# Substitutions in a nanobody against a Myxococcota peptidyl-prolyl isomerase

The target is a peptidyl-prolyl cis-trans isomerase from Myxococcota, possibly a single domain of it.

Target sequence: METVQPNAFVTVEYTLKDDEGELLDASDPTMGGAPIEYVHGYGMLVPGLELGLLGLRAGDTKEIEVSSEDGFGERDEELVMLVDREDFPAEVHVGDEFVAESSEGEEAVMHVLEVREDGVVVDANHPLAGERLHYSVTVKSIRAATQEEIEKAAADLNEAEEEVNPDPVPQELVTLGRKEPADKKDLN

Starting nanobody, numbered sequentially along the chain: QVQLQESGGGLVQAGGSLRLSCAASERIFSSYSMGWFRQAPGREREFLAQIERYQGITYYAESVKDRTTISRDNAKNTVYLEMNNLNADDTGIYFCAATNELGGFSERLYQYWGQGTQVTVSS

Predicted structure:
């Protein structure tokens, strides 16, 4: 199997940057990462990246720009909401993370965008929602995926498709938990 | 409230082994890739290992790959970190984390975090 194509098992190295050139992630071992491995054609990568890798050969390097639509999605204004101040601890700061739970038991991570006298503005969007992504990729190796690898990829894709269409947005806050962000104590 | 809970930290002798557990909610365990990070005193949080949800492929930071194993037990919704031949540089707070991104090695790509468990390596 000479090219990246459906049912290829592909090993890639990459860097990921935002529009400002800030490094968001990298496979470079000296930066703590590793080359990633995946089965092509099953949605394991963001759509724009998987599409951009199609047809490449081992040793190829490519700059792939991924729109927010084909990356981690657009920001959804319905996921930004004002929550009553009394539902929060006395100390709440911009950037704090909280867990909200719907009456159906679904949970979402909320980031504090603004603290106001009448409430707290929170954001349940993916941290990279709305971002245009800049990948630099190098294809390290390509082989045919094994039958077991294909079967696992196909089974996982069916689960992902079911989950993509559920509405994860809480209908109302039933329980408000607090995730402690890293602070100076945790860093020292 | 807590969706990820680490256990197994504490005092360990140099040359010994670290065995940590991370109990995850069923939703997180079934839908997310699981990883481990650590933060040494005065240092930034660093990636150690990930077991990804699609194929069960494991990834390890270069600095620890020769002595580290990540694994999962689907019956218990638990991920384990085992690290051998500990030294003083392994002292720090160890965090379990979860991400829906394949190959997320930066902490910024992890959406869920445990509170951390302290590991102290003594001579």
């Amino acid at each position: 199997m000479e090219t990246v194509q459906p049912n290829a098992f592909v090993t890639v190295e990459y860097t990921l940057k935002d529009d400002e050139g800030e490094l968001l992630d990298a496979s470079d071992p000296t930066m703590g990462g590793a080359p990633i491995e995946y089965v092509h054609g099953y949605g394991m990568l963001v759509p724009g990246l998987e599409l951009g890798l199609l047809g490449l050969r081992a040793g190829d390097t490519k700059e792939i720009e991924v729109s927010s639509e084909d990356g981690f999605g657009e920001r959804d204004e319905e996921l930004v909401m004002l929550v009553d101040r009394e539902d929060f601890p006395a100390e709440v700061h911009v950037g704090d993370e909280f867990v909200a739970e719907s009456s159906e038991g679904e949970e979402a991570v909320m980031h504090v965008l603004e603290v106001r006298e009448d409430g707290v503005v929170v954001d349940a969007n993916h941290p990279l929602a709305g971002e245009r992504l800049h990948y630099s990729v190098t294809v390290k190796s390509i082989r045919a995926a094994t039958q077991e690898e294909i079967e696992k990829a196909a089974a996982d894709l069916n689960e992902a498709e079911e989950e993509v269409n559920p509405d994860p947005v809480p209908q109302e806050l039933v329980t408000l938990g607090r995730k402690e962000p890293a602070d100076k104590k945790d860093l020292n | 409230q807590v969706q990820l809970q680490e256990s197994g930290g504490g005092l360990v002798q140099a040359g010994g082994s670290l065995r940590l557990s991370c109990a995850a909610s069923e939703r997180i365990f079934s839908s997310y890739s699981m990883g481990w990070f650590r933060q040494a005193p005065g240092r930034e949080r660093e990636f150690l290992a990930q077991i990804e949800r699609y194929q069960g492929i494991t990834y390890y930071a270069e600095s620890v790959k020769d002595r580290t194993t990540i694994s999962r037990d689907n019956a218990k919704n638990t991920v384990y970190l085992e690290m051998n031949n500990l030294n003083a540089d392994d002292t720090g707070i160890y965090f379990c984390a979860a991400t829906n991104e394949l190959g997320g090695f930066s902490e910024r790509l992890y959406q869920y975090w445990g509170q951390g468990t302290q590991v102290t390596v003594s001579s």

All structures and binding effects described here are computed, and none is measured.

## 1. F105L/R108E/Y112S

Due to F105L/R108E/Y112S in CDR3, the predicted interaction is severely undermined. In the starting design, which is the first baseline, F105 rests against target Y14, S27, G33, A34 and I36, R108 forms a salt bridge with target E22, and Y112 only grazes the target. The candidate cannot be placed reliably. Putting a glutamate beside an acidic partner is a plausible cause, though the substitutions cannot be separated.

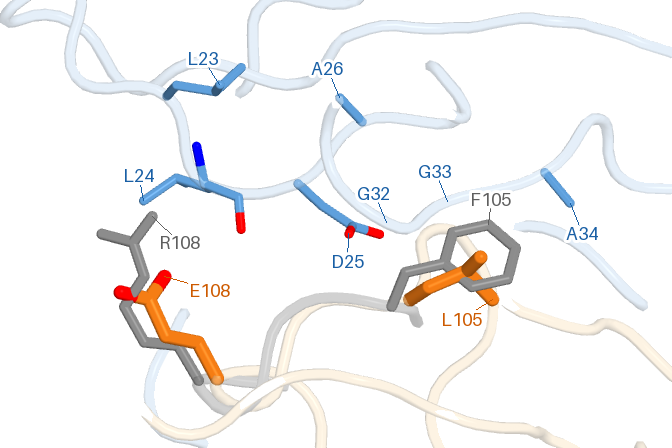
F105L/R108E laid onto the earlier pose near target L24, D25 and G32–A34, with old side chains gray, new ones orange and target residues blue. Here and below, any dashes link polar atoms that lie close in one sampled model; only those that persist from model to model count as bonds in the text.

## 2. Y54F/S106G

Against the target, the Y54F/S106G variant is predicted to outperform the baseline, and it takes over that role. In CDR2, F54 lies against target M44 and D156 just as tyrosine does. In CDR3, G106 gives up serine's hydrogen bond to the target L24 backbone and its packing on target D25, but keeps the backbone bond to D25. The pose shifts, and binder Q1 gains a backbone bond with target G105. These contacts do not reveal which substitution helps.

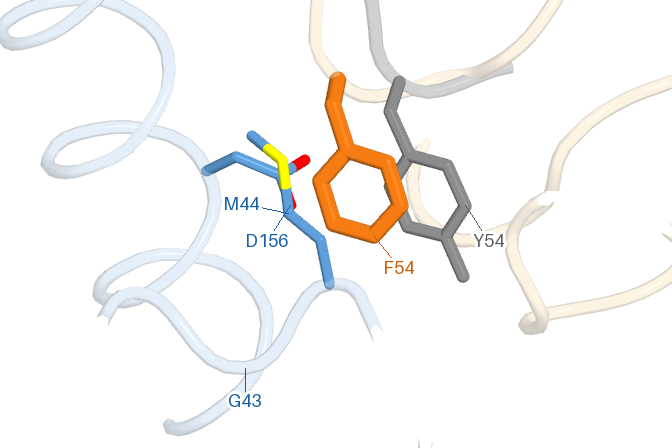
Y54F beside target G43, M44 and D156.

## 3. F54Y/I57L/L109I

Swapping in F54Y/I57L/L109I is expected to leave a much weaker binder. No dependable pose emerges. In the baseline, CDR2 residue I57 leans on target F9, and CDR3 residue L109 sits against target D25, F72 and L128. Tyrosine at 54 is compatible with the starting pose, so suspicion falls on the other two substitutions: leucine and isoleucine branch differently and may not fill the same space.

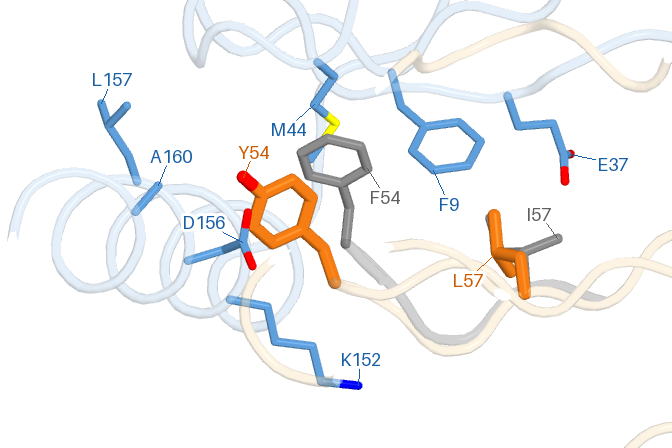
F54Y/I57L laid onto the earlier pose near target F9, E37, M44 and D156.

## 4. S30R/L102Y/R108L

With S30R/L102Y/R108L, the modelled interaction is badly undermined. The candidate has no trustworthy placement. S30 in CDR1 only brushes target E159 in the baseline, whereas L102 in CDR3 nestles among target I36, Y38 and L45. Tyrosine may be too bulky there, and leucine at 108 cannot form the salt bridge to target E22. Either could contribute.

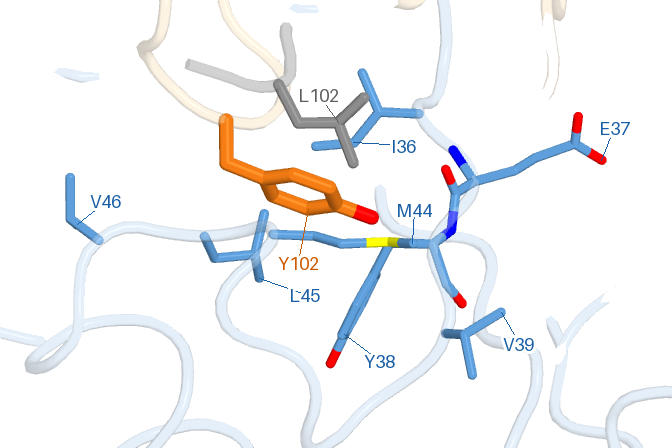
L102Y laid onto the earlier pose among target I36, Y38, M44 and L45.

## 5. F105N

The F105N variant performs far worse than the baseline in the predictions. This substitution alone leaves the pose uncertain. Phenylalanine covers target Y14, S27, G33, A34 and I36, and a small polar amide is probably a poor substitute on that largely nonpolar surface.

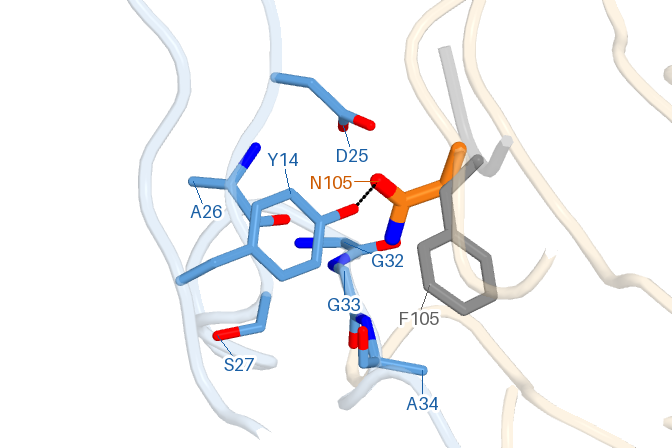
F105N near target Y14, D25, S27, G33 and A34.

## 6. L102R/G103F

Introducing L102R/G103F is predicted to make the nanobody a far weaker binder. No reliable complex is obtained. Arginine would bring a charge into leucine's hydrophobic site at target I36, Y38 and L45. G103 lies just within reach of target Y14, D25 and I36, where a ring may not fit. Burial of charge and crowding are both reasonable explanations.

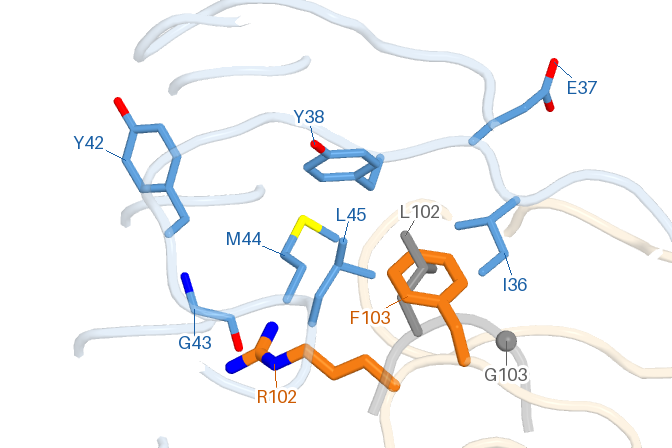
L102R/G103F near target I36, Y38, M44 and L45.

## 7. R27N/G106H

Under R27N/G106H, the computed interaction is essentially undisturbed, and the baseline stays. In CDR1, R27 has only a glancing contact with target N165, and asparagine has no lasting one. H106 retains the backbone bond to target D25 and adds packing against it. Position 106 thus appears to have room for a side chain, without an evident benefit.

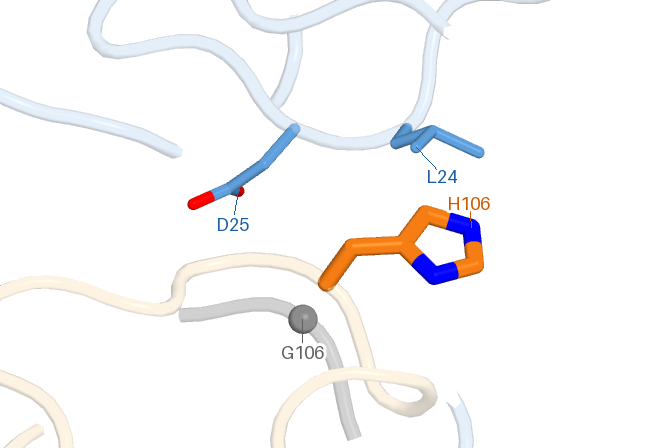
G106H beside target L24 and D25.

## 8. I57K

The I57K variant is predicted to perform better than the baseline and replaces it. Lysine trades isoleucine's packing on target F9 for a salt bridge with target E37, a likely source of the gain on this acidic protein.

The pose also shifts. Binder S31 gains a hydrogen bond to target E159, and binder R53 one to the target M44 backbone. Binder F54 picks up target F9 while leaving D156, and binder Q55 loses target E149. The improvement belongs to I57K, but may partly work through this rearrangement.

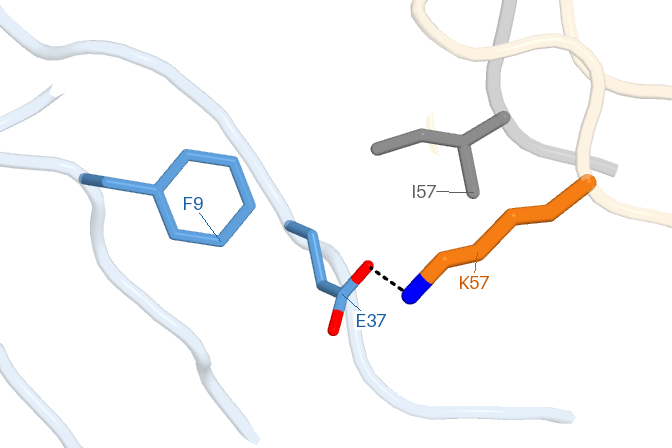
I57K beside target F9 and E37.

## 9. Y59N/E101Y

Swapping in Y59N/E101Y should leave a roughly equally good binder, by prediction, so neither is adopted here. In CDR2, Y59 rests on target A34, while asparagine merely skims target G32–A34. In CDR3, Y101 keeps glutamate's contact with target F72, adds V46 and hydrogen-bonds to target Y135. As the pose moves, binder F105 slides from target G33 and A34 to D25, A26 and M31, and binder L109 leaves target L128. Gains and losses may cancel.

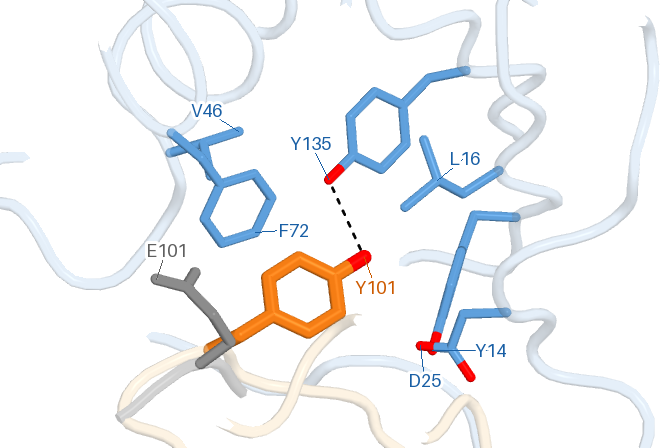
E101Y near target V46, F72 and Y135.

## 10. F54W/E101Y

Due to F54W/E101Y, the predicted interaction is greatly undermined. W54 keeps target V39, M44, K152 and A153, adding E149 and a backbone bond to K152, but loses F9 and Y38. Y101 reaches target V46 and F72 and hydrogen-bonds to target D25. Binder S31 and R53 lose their bonds to target E159 and M44, and binder Q55 leaves target F9. Since E101Y also occurs in a neutral candidate, tryptophan is the likelier culprit, perhaps because its larger ring displaces neighboring contacts.

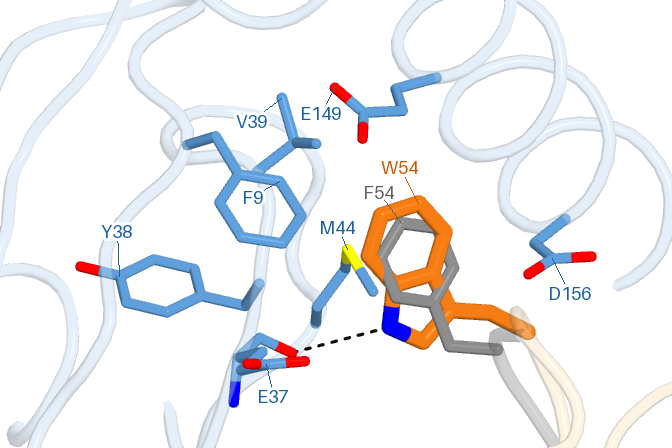
F54W among target F9, Y38, V39, M44 and E149.

## 11. T99I/E101Y/F105I

Against the target, the T99I/E101Y/F105I variant is modelled as better than the baseline, and all three CDR3 substitutions are carried forward. Position 99 makes no persistent target contact with either side chain. Y101 extends from target F72 to L45, V46 and P47, a hydrophobic patch that should suit a ring better than a carboxylate. I105 keeps the backbone bond to target D25 and packs against D25, M31 and G33, where phenylalanine covers G32–A34.

In the shifted pose, binder L102 gains a backbone-to-backbone bond with target M44 but leaves L45. Binder L109 gains a backbone bond to target H126, binder R53 switches from the target M44 backbone to G43, and binder G106 loses its bond to target D25. No single substitution can be credited.

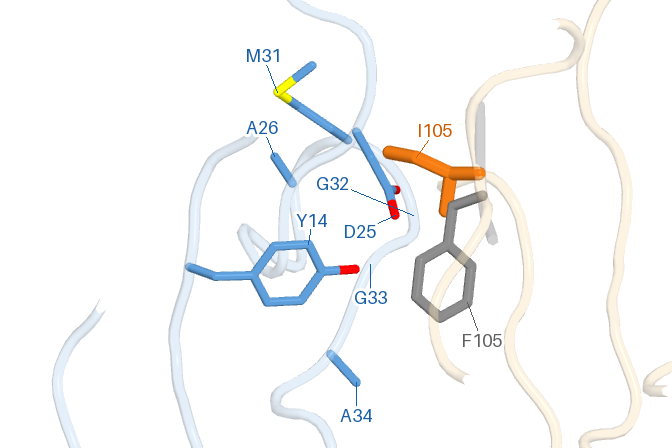
F105I near target D25, M31 and G32–A34.

## 12. R27D/Y101L

Installing R27D/Y101L is expected to leave a far weaker binder. By now R27 forms a salt bridge with target E163, which aspartate forfeits. L101 keeps target V46 and F72 but not L45 or P47. The pose moves, and the hydrogen bonds from binder R53, L102 and L109 to target G43, M44 and H126 disappear. Both the charge reversal and the smaller hydrophobic side chain may matter.

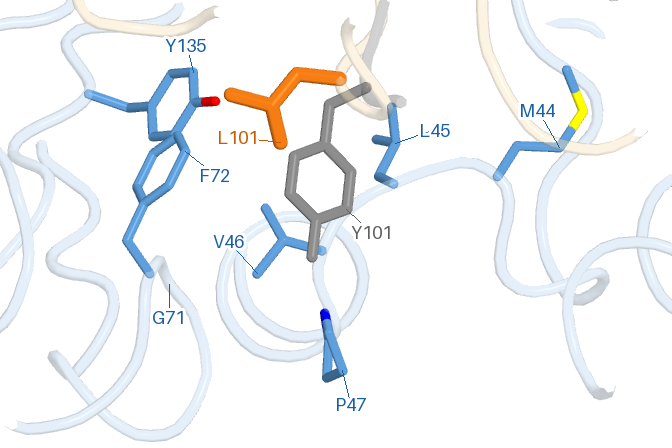
Y101L near target L45, V46, P47 and F72.

## 13. E26H/S31N

With E26H/S31N in CDR1, the predicted interaction is about unchanged, and the baseline is retained. Position 26 has no stable contact either way. S31 only grazes target E159 and A160, whereas asparagine packs on target D156 and bonds to its backbone. Losing the contacts of binder R53 with target G43 and binder F54 with target Y38 may offset this.

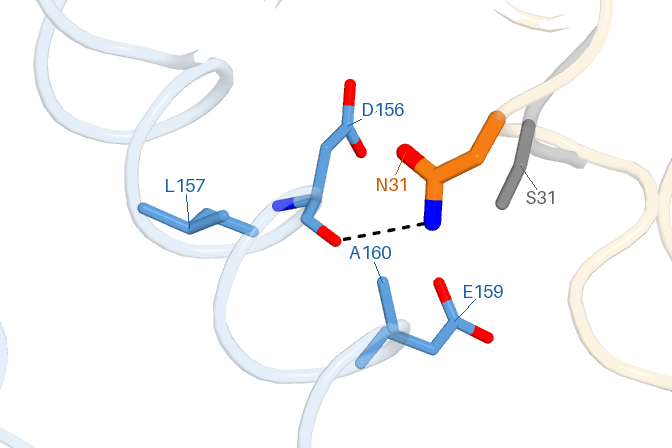
S31N beside target D156, E159 and A160.

## 14. I105L/R108K

The I105L/R108K variant is computed to perform worse than the baseline. L105 retains the backbone bond to target D25, but its packing moves from D25, M31 and G33 to G32 and G33. K108 still touches target P127 and L128, yet loses L24 and arginine's salt bridges to target D18 and E22. Positive charge alone may be insufficient without arginine's reach and broad guanidinium group, although leucine could share the blame.

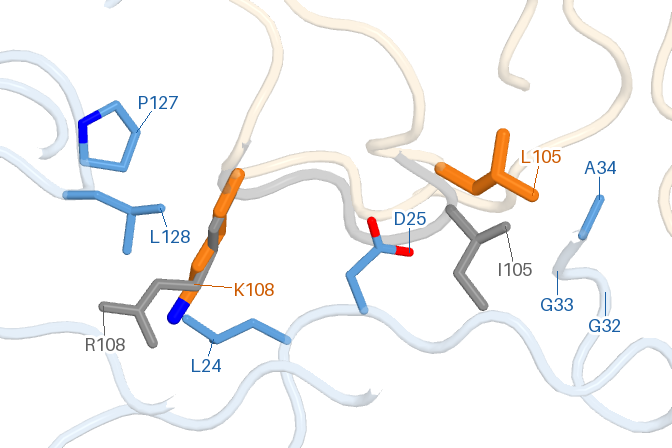
I105L/R108K near target L24, D25, G32, G33, P127 and L128.

## 15. R27D/N100T/Y101F

Swapping in R27D/N100T/Y101F is predicted to leave a much weaker binder. Its placement is too uncertain to assign contacts. In the baseline, N100 in CDR3 has no regular target partner, and Y101 covers target L45–P47 and F72. Phenylalanine preserves the ring, while R27D again removes the positive partner of target E163. That makes R27D a suspect, but it is never tested alone.

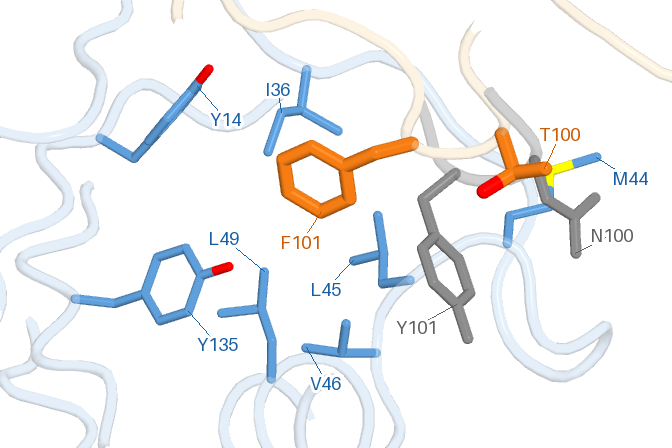
N100T/Y101F near target Y14, L45, V46 and Y135.

## The resulting design

The best design is candidate 11, carrying Y54F/I57K/T99I/E101Y/F105I/S106G. It is predicted to bind far better than the start, with a confidently modelled interface.

Final sequence: QVQLQESGGGLVQAGGSLRLSCAASERIFSSYSMGWFRQAPGREREFLAQIERFQGKTYYAESVKDRTTISRDNAKNTVYLEMNNLNADDTGIYFCAAINYLGGIGERLYQYWGQGTQVTVSS

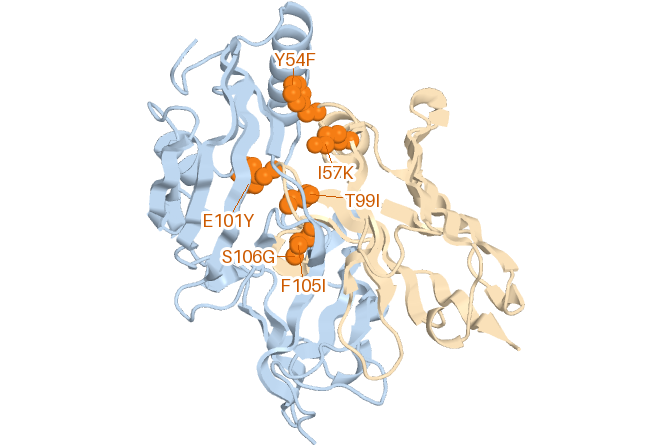
The final complex, with the target pale blue, the binder pale orange and side chains that differ from the start as orange spheres.

## What the target wants from a binder

The predictions favor hydrophobic contacts supported by basic side chains. CDR3 carries much of the interface: Y101 on target L45–P47 and F72, L102 on target I36, Y38 and M44, I105 by target M31 and G33, and L109 on target F72 and L128. Backbone bonds to target D25, M44 and H126 accompany this packing. In CDR2, phenylalanine at 54 fits against target Y38, V39 and M44.

Among the charges, lysine at 57, facing target E37, is the only gain isolated by a single substitution. The predictions also favor keeping arginine at 108 for target D18 and E22, and at 27 for target E163. R53 pairs with target D156 throughout the start and final comparison, though no substitution tests it. Binder positions 26, 31, 59 and 106 appear more tolerant.

The clearest thing to avoid is asparagine in place of the hydrophobic side chain at 105. On evidence from combined substitutions, the predictions also disfavor acidic residues at 27 or 108, tryptophan at 54, and bulky or charged replacements at 102 and 103.